# Substitutions in a nanobody against a PilT protein domain protein

Target, a PilT protein domain protein: MESYVFDTYAVLGYFLDEPSAETIAGILELAKNNQIRLYMSWINVGEVYYIIQRRYDRKIAIELVENIKAWPIELIKVSHEQVIVAGDIKAKYPMSLGDSYVAALTIQVRGVLLTADKEFQQLENRIIKIKWLRKHR

Starting nanobody, numbered sequentially: QVQLQESGGGLVQPGGSLRLSCAASGSISSDYDMGWYRQAPGKQREPVAISFSKGGLLYAEPVKGRFTISRDNAQNKVYLQMNSLKPEDTAVYYCWLLDYEQFRRSWGQGTQVTVSS

All structures and binding outcomes below were predicted computationally, and none was measured.

Step 1. Arg105Tyr, in the binder's CDR3, caused a large predicted loss against the starting design. Arg105 had formed salt bridges with target Asp17 and Glu22 and rested against Tyr14 and Ala21. The variant could not be placed reliably, perhaps because a bulky, neutral ring suited this acidic patch poorly.

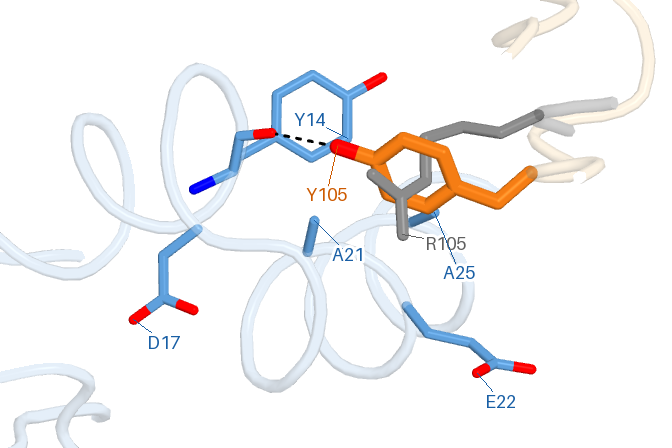
Arg105Tyr beside target Tyr14, Asp17 and Glu22, with the old side chain gray, the new one orange and target residues blue. In every panel, a dashed line is a polar contact in that particular model; the description keeps to bonds found in a majority of the models.

Step 2. With Tyr100Asn and Arg105Gly in CDR3, predicted affinity fell sharply. Tyr100 had only grazed target Lys32, Asn67 and Trp71, whereas glycine could replace neither Arg105 salt bridge. The second substitution therefore seemed the likelier cause, although no dependable complex emerged to show it.

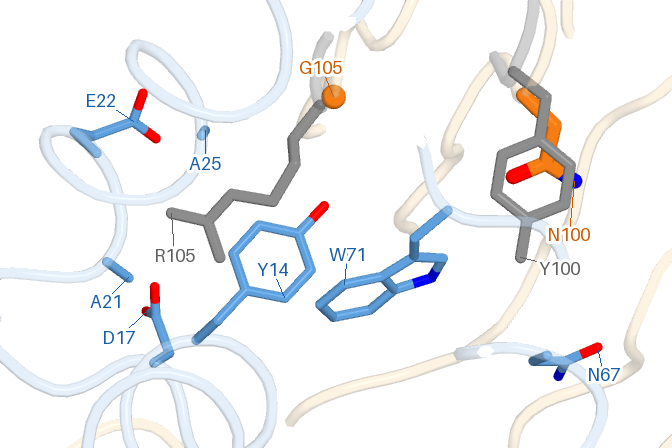
Tyr100Asn and Arg105Gly overlaid on the earlier pose, with target Asp17, Glu22, Asn67 and Trp71.

Step 3. Lys54Phe in CDR2 with Gln102Ala in CDR3 came out far behind in the prediction. Lys54 had lightly touched target Asn67 and Ala70, and Gln102 had brushed target Glu29. Such marginal contacts did not explain why the binding mode became uncertain.

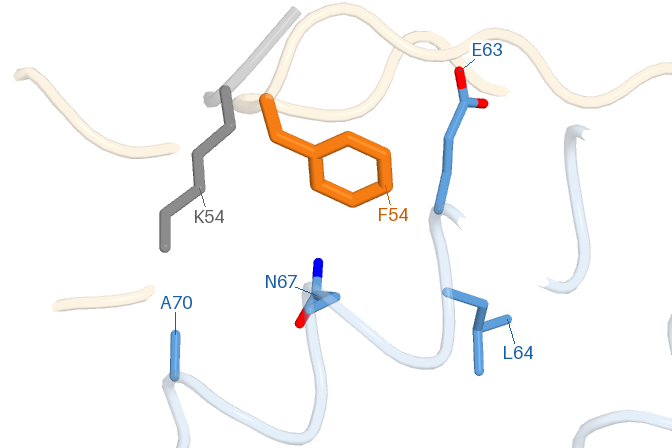
Lys54Phe near target Glu63, Leu64, Asn67 and Ala70.

Step 4. Leu58Phe in CDR2 and Phe103Leu in CDR3 were predicted to diminish binding greatly. Leu58 had lain against target Phe15 and Ile60, and Phe103 against target Leu28, Lys32, Trp71 and Pro72. Both positions stayed hydrophobic, yet no reliable placement remained, suggesting that size and shape mattered at one or both.

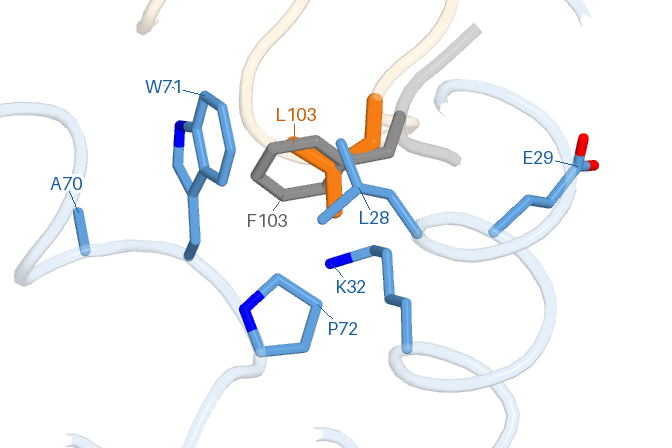
Phe103Leu among target Leu28, Lys32, Trp71 and Pro72.

Step 5. Leu57Gln in CDR2 with Arg105Leu gave a large predicted loss. Leu57 had scarcely reached target Ile60, so the more plausible cause was a nonpolar residue 105, unable to pair with target Asp17 or Glu22. The modelled complex was too uncertain to confirm this.

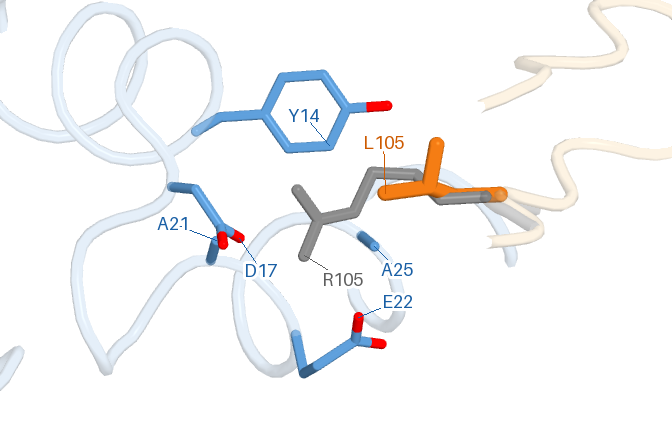
Arg105Leu overlaid on the earlier pose, with target Tyr14, Asp17 and Glu22.

Step 6. After Phe52Gln and Lys54Tyr, both in CDR2, predicted affinity fell steeply. The pair removed a ring that had leaned on target Asn67 and a positive charge at the edge of the interface. Either might account for the lack of a well-defined complex.

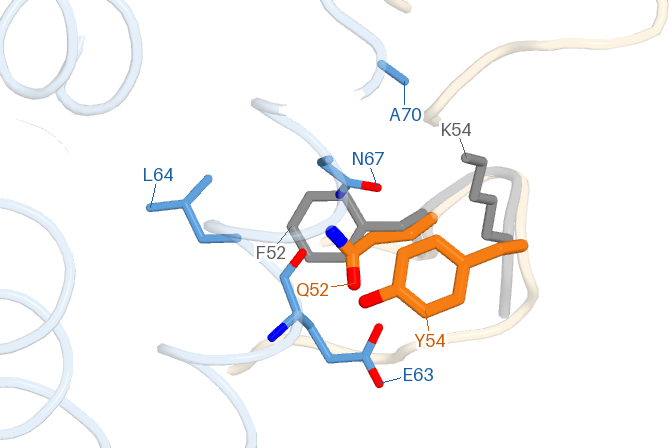
Phe52Gln and Lys54Tyr overlaid on the earlier pose, with target Glu63, Leu64 and Asn67.

Step 7. Tyr100Phe and Arg104Glu in CDR3 came out far behind in the prediction, leaving the starting design as the running best. Arg104 had formed a salt bridge with target Glu29, which glutamate would be expected to repel. No trustworthy pose emerged, and the effect of losing the Tyr100 hydroxyl was not separated.

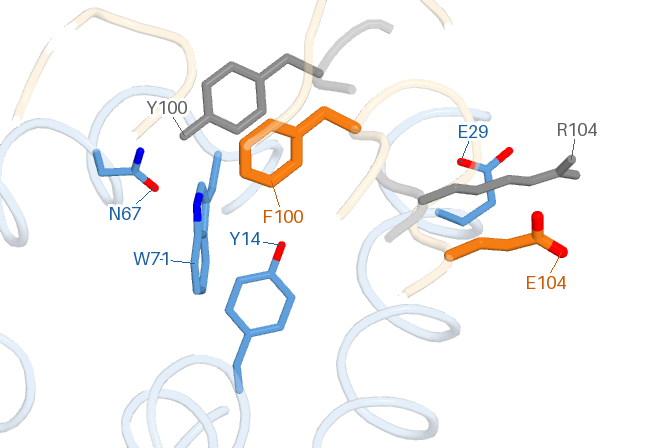
Tyr100Phe and Arg104Glu with target Glu29, Asn67 and Trp71.

Step 8. Leu98Arg and Arg104Lys in CDR3 produced a predicted gain and became the running best. Leu98 had simply rested on target Tyr14, whereas Arg98 lay against Tyr14 and Phe15 and hydrogen-bonded to both backbones. Lys104 gave up the salt bridge to target Glu29. The pose shifted, bringing binder Phe52 onto target Leu64 and the Ser53 backbone into a hydrogen bond with target Glu63, although binder Asp33 also approached that like charge. Framework residues Tyr37, Pro47 and Lys64 lost their respective contacts with target Phe15, Leu16 and Asp57.

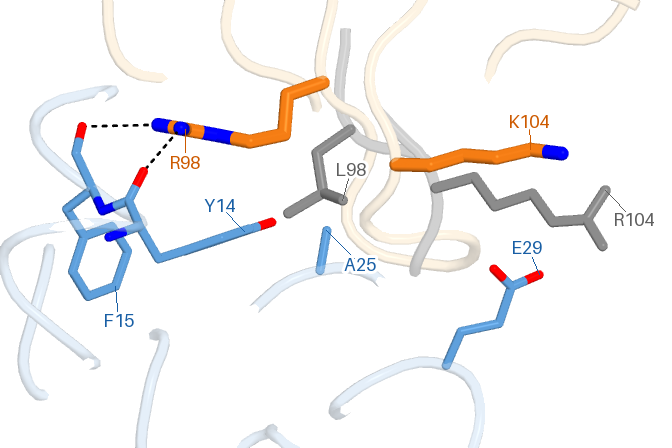
Leu98Arg and Arg104Lys with target Tyr14, Phe15, Ala25 and Glu29.

Step 9. Arg98Tyr and Glu101Leu in CDR3 brought a large predicted loss against the new running best. Tyrosine probably could not reproduce arginine's hydrogen bonds to the target backbone. Glu101 had bonded to target Lys32 through its own backbone, which leucine retains, but without a credible pose its share remained unknown.

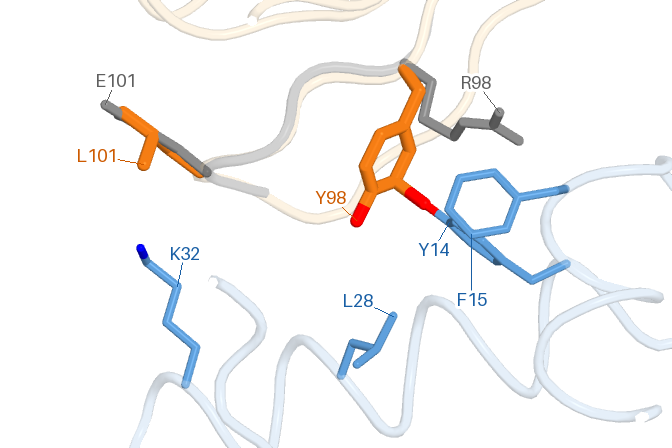
Arg98Tyr and Glu101Leu with target Tyr14, Phe15 and Lys32.

Step 10. Lys54Leu with Arg98Asp was predicted to diminish binding severely. Lys54 had engaged target Glu63 through packing and a backbone hydrogen bond. The nanobody now sat differently, with Leu54 skimming target Leu16, Asp17 and Glu18, and Asp98 forming a salt bridge with target Arg55. Aspartate's inability to donate arginine's hydrogen bonds may have contributed.

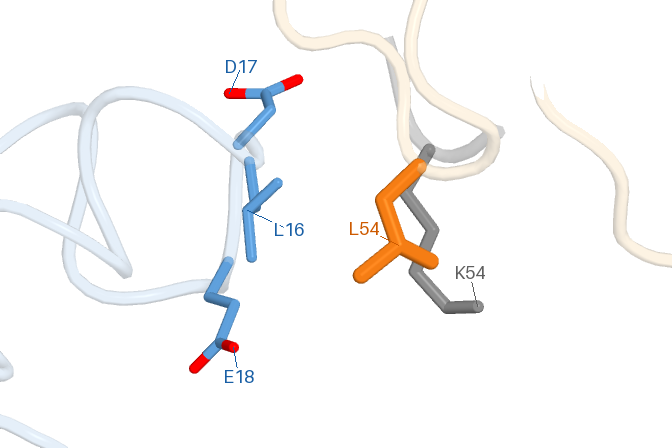
Lys54Leu near target Leu16, Asp17 and Glu18, with the old binder overlaid on the new pose.

Step 11. When Gly56Tyr in CDR2 accompanied Arg98Tyr, predicted affinity again fell far. The Gly56 backbone had hydrogen-bonded to target Glu63, and a large ring might have crowded that approach. However, Arg98Tyr was common to this variant and that of step 9, and neither could be positioned reliably.

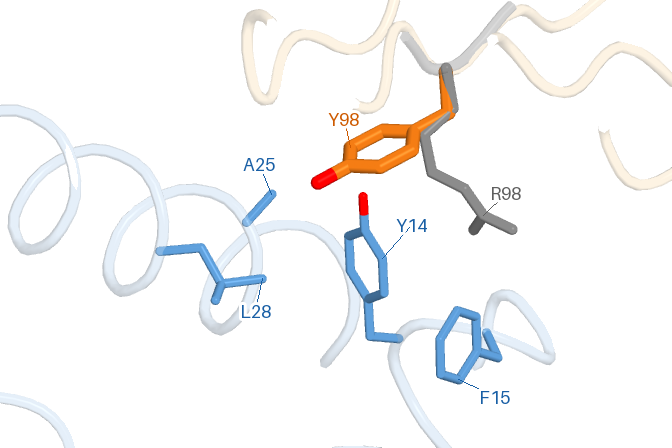
Arg98Tyr overlaid on the earlier pose, with target Tyr14 and Phe15.

Step 12. The reversion Lys104Arg left predicted affinity essentially unchanged and was not kept. Arginine restored packing and a salt bridge with target Glu29, apparently to little net benefit. Since this variant differed from the start only by Leu98Arg, that substitution accounted for the predicted gain in step 8.

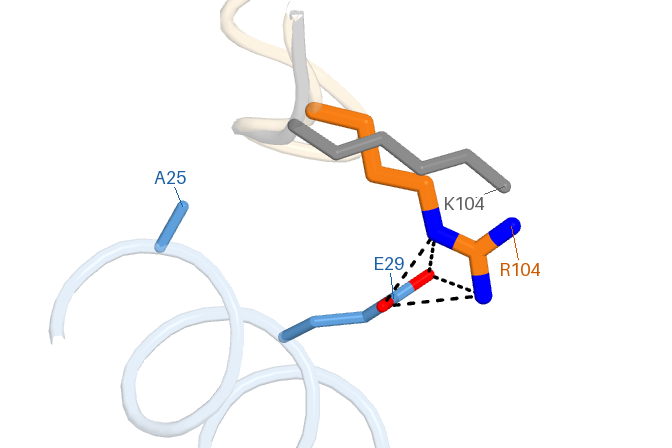
Lys104Arg beside target Ala25 and Glu29.

Step 13. Arg98Lys with Arg105Gly came out far behind in the prediction. Lys98 retained packing and a hydrogen bond with target Tyr14 but lost Phe15, while Gly105 forfeited the salt bridges to target Asp17 and Glu22. Lysine lacks arginine's broad array of hydrogen-bond donors, but either substitution could have been responsible.

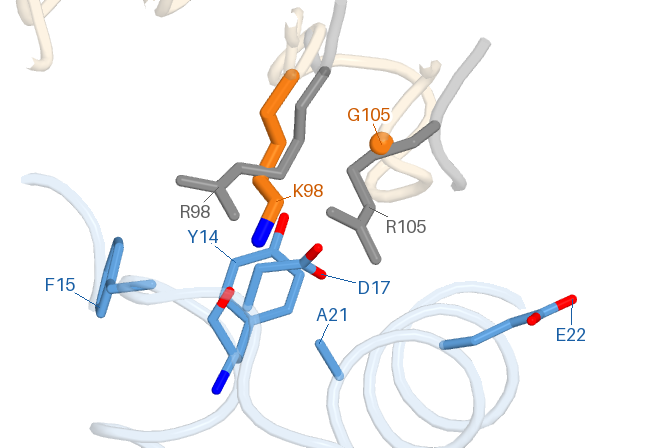
Arg98Lys and Arg105Gly with target Tyr14, Phe15, Asp17 and Glu22.

Step 14. Gly56Ala and Lys104Arg were predicted to boost binding, and both were carried forward. Ala56 kept the backbone bond to target Glu63 and nestled against Lys59, Ile60 and Glu63. Binder Lys54 gained a hydrogen bond to target Asn67, and the Gly55 backbone one to Glu63. Arg104 formed salt bridges with target Glu22 and Glu29, while binder Glu101 lost its bond to target Lys32. Because Lys104Arg alone had been neutral, the added methyl group probably made the difference, alone or together with the arginine.

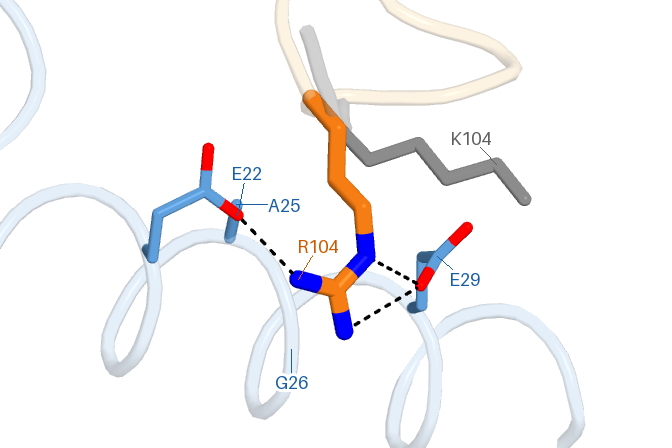
Lys104Arg with target Glu22, Ala25 and Glu29.

Step 15. Phe103Tyr with Arg105Ser came out ahead in the prediction and became the running best. Tyr103 kept the backbone bond to target Tyr14 and the packing against Ala25, Leu28, Glu29 and Lys32, but no longer lay against Tyr14, Trp71 or Pro72. Target Asp17 now accepted hydrogen bonds from binder Ser105 and Trp96 instead of Tyr37, and its salt bridge passed to Arg98. Binder Glu101 regained its bond to target Lys32. The rearrangement around Asp17 may explain why Arg105 was dispensable here, though neither substitution was tested alone.

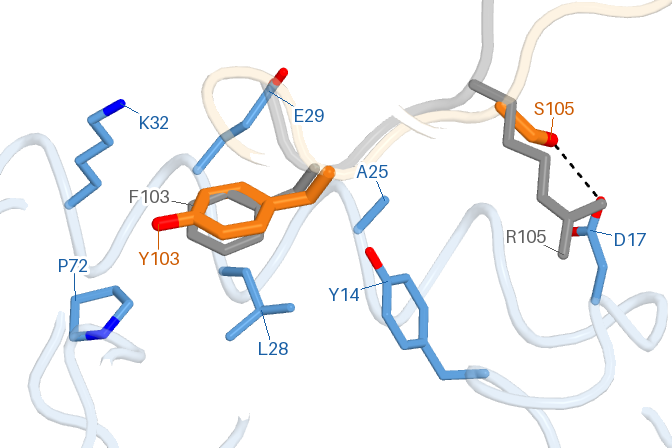
Phe103Tyr and Arg105Ser with target Tyr14, Asp17, Leu28 and Lys32.

Step 16. With Tyr100Asn alone, predicted affinity rose, and the substitution was kept. Tyr100 had packed against target Asn67 and hydrogen-bonded to it, whereas Asn100 made no persistent contact. Elsewhere, binder Tyr103 settled against target Tyr14, framework Trp107 gained a hydrogen bond to target Asp17, and Arg104 lost its salt bridge to target Glu22. The smaller residue may have let CDR3 seat better. The result also pointed to Arg105Gly as the liability in step 2, albeit in a different background.

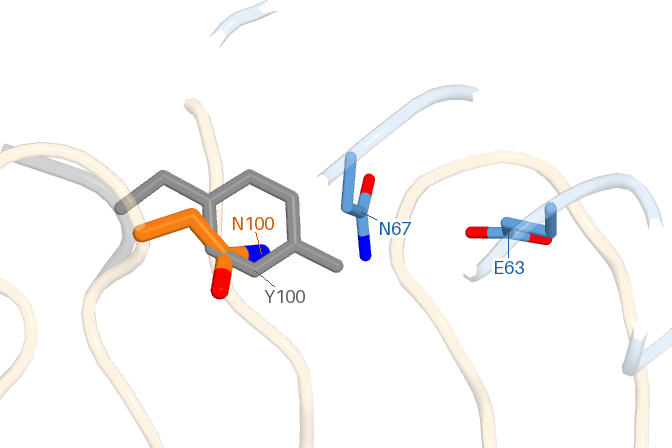
Tyr100Asn near target Glu63 and Asn67.

Step 17. Trp96Asn and Arg104Ile in CDR3 led to a large predicted loss and were not kept. Trp96 had covered target Asp17 and hydrogen-bonded to it, while Arg104 had touched target Ala25 and paired with Glu29. No convincing complex was obtained. As that salt bridge had mattered little in step 12, the missing indole or the branched, nonpolar isoleucine seemed a likelier cause.

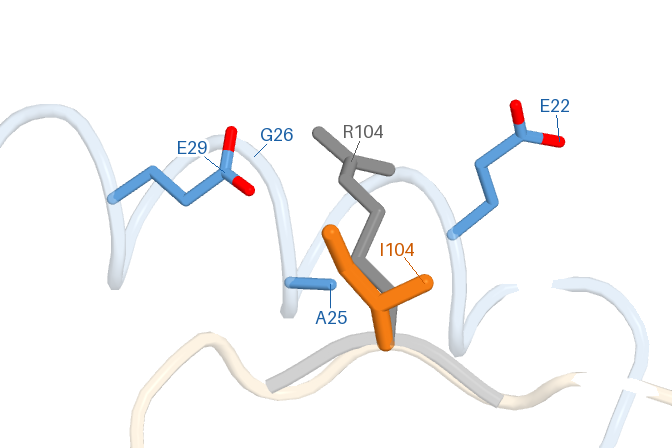
Arg104Ile overlaid on the earlier pose, with target Glu22, Ala25 and Glu29.

The best design overall came from step 16 and carried Gly56Ala, Leu98Arg, Tyr100Asn, Phe103Tyr and Arg105Ser. It came out far ahead of the start in the prediction, with a confidently modelled interface.

Final nanobody: QVQLQESGGGLVQPGGSLRLSCAASGSISSDYDMGWYRQAPGKQREPVAISFSKGALLYAEPVKGRFTISRDNAQNKVYLQMNSLKPEDTAVYYCWLRDNEQYRSSWGQGTQVTVSS

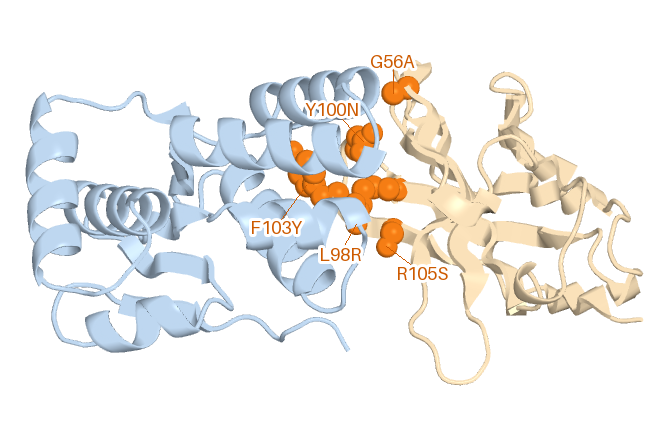
The final complex, with the target pale blue, the binder pale orange and side chains that differ from the start as orange spheres.

The predictions favored a binder that engaged this target mainly through CDR3 and CDR2. The clearest preference was for arginine at binder position 98, bonding to the backbone of target Tyr14 and Phe15 and pairing with Asp17. Hydrogen-bond donors at binder Trp96, Ser105 and Trp107 surrounded the same aspartate. An aromatic ring at 103 covered the target helix from Ala25 to Lys32, either arginine or lysine served at 104, and asparagine was preferred to tyrosine at 100. In CDR2, the backbone of residues 53 to 56 held target Glu63, with a small alanine at 56 and hydrophobic Phe52 and Leu58 against target Ile60.

The disfavored changes all came in pairs, so individual blame remained uncertain. On that evidence, the predictions argued against replacing binder Arg98, Trp96 or Phe52, and against tyrosine, leucine or glycine at 105, glutamate or isoleucine at 104, leucine at 103, and added aromatic bulk at 54, 56 or 58.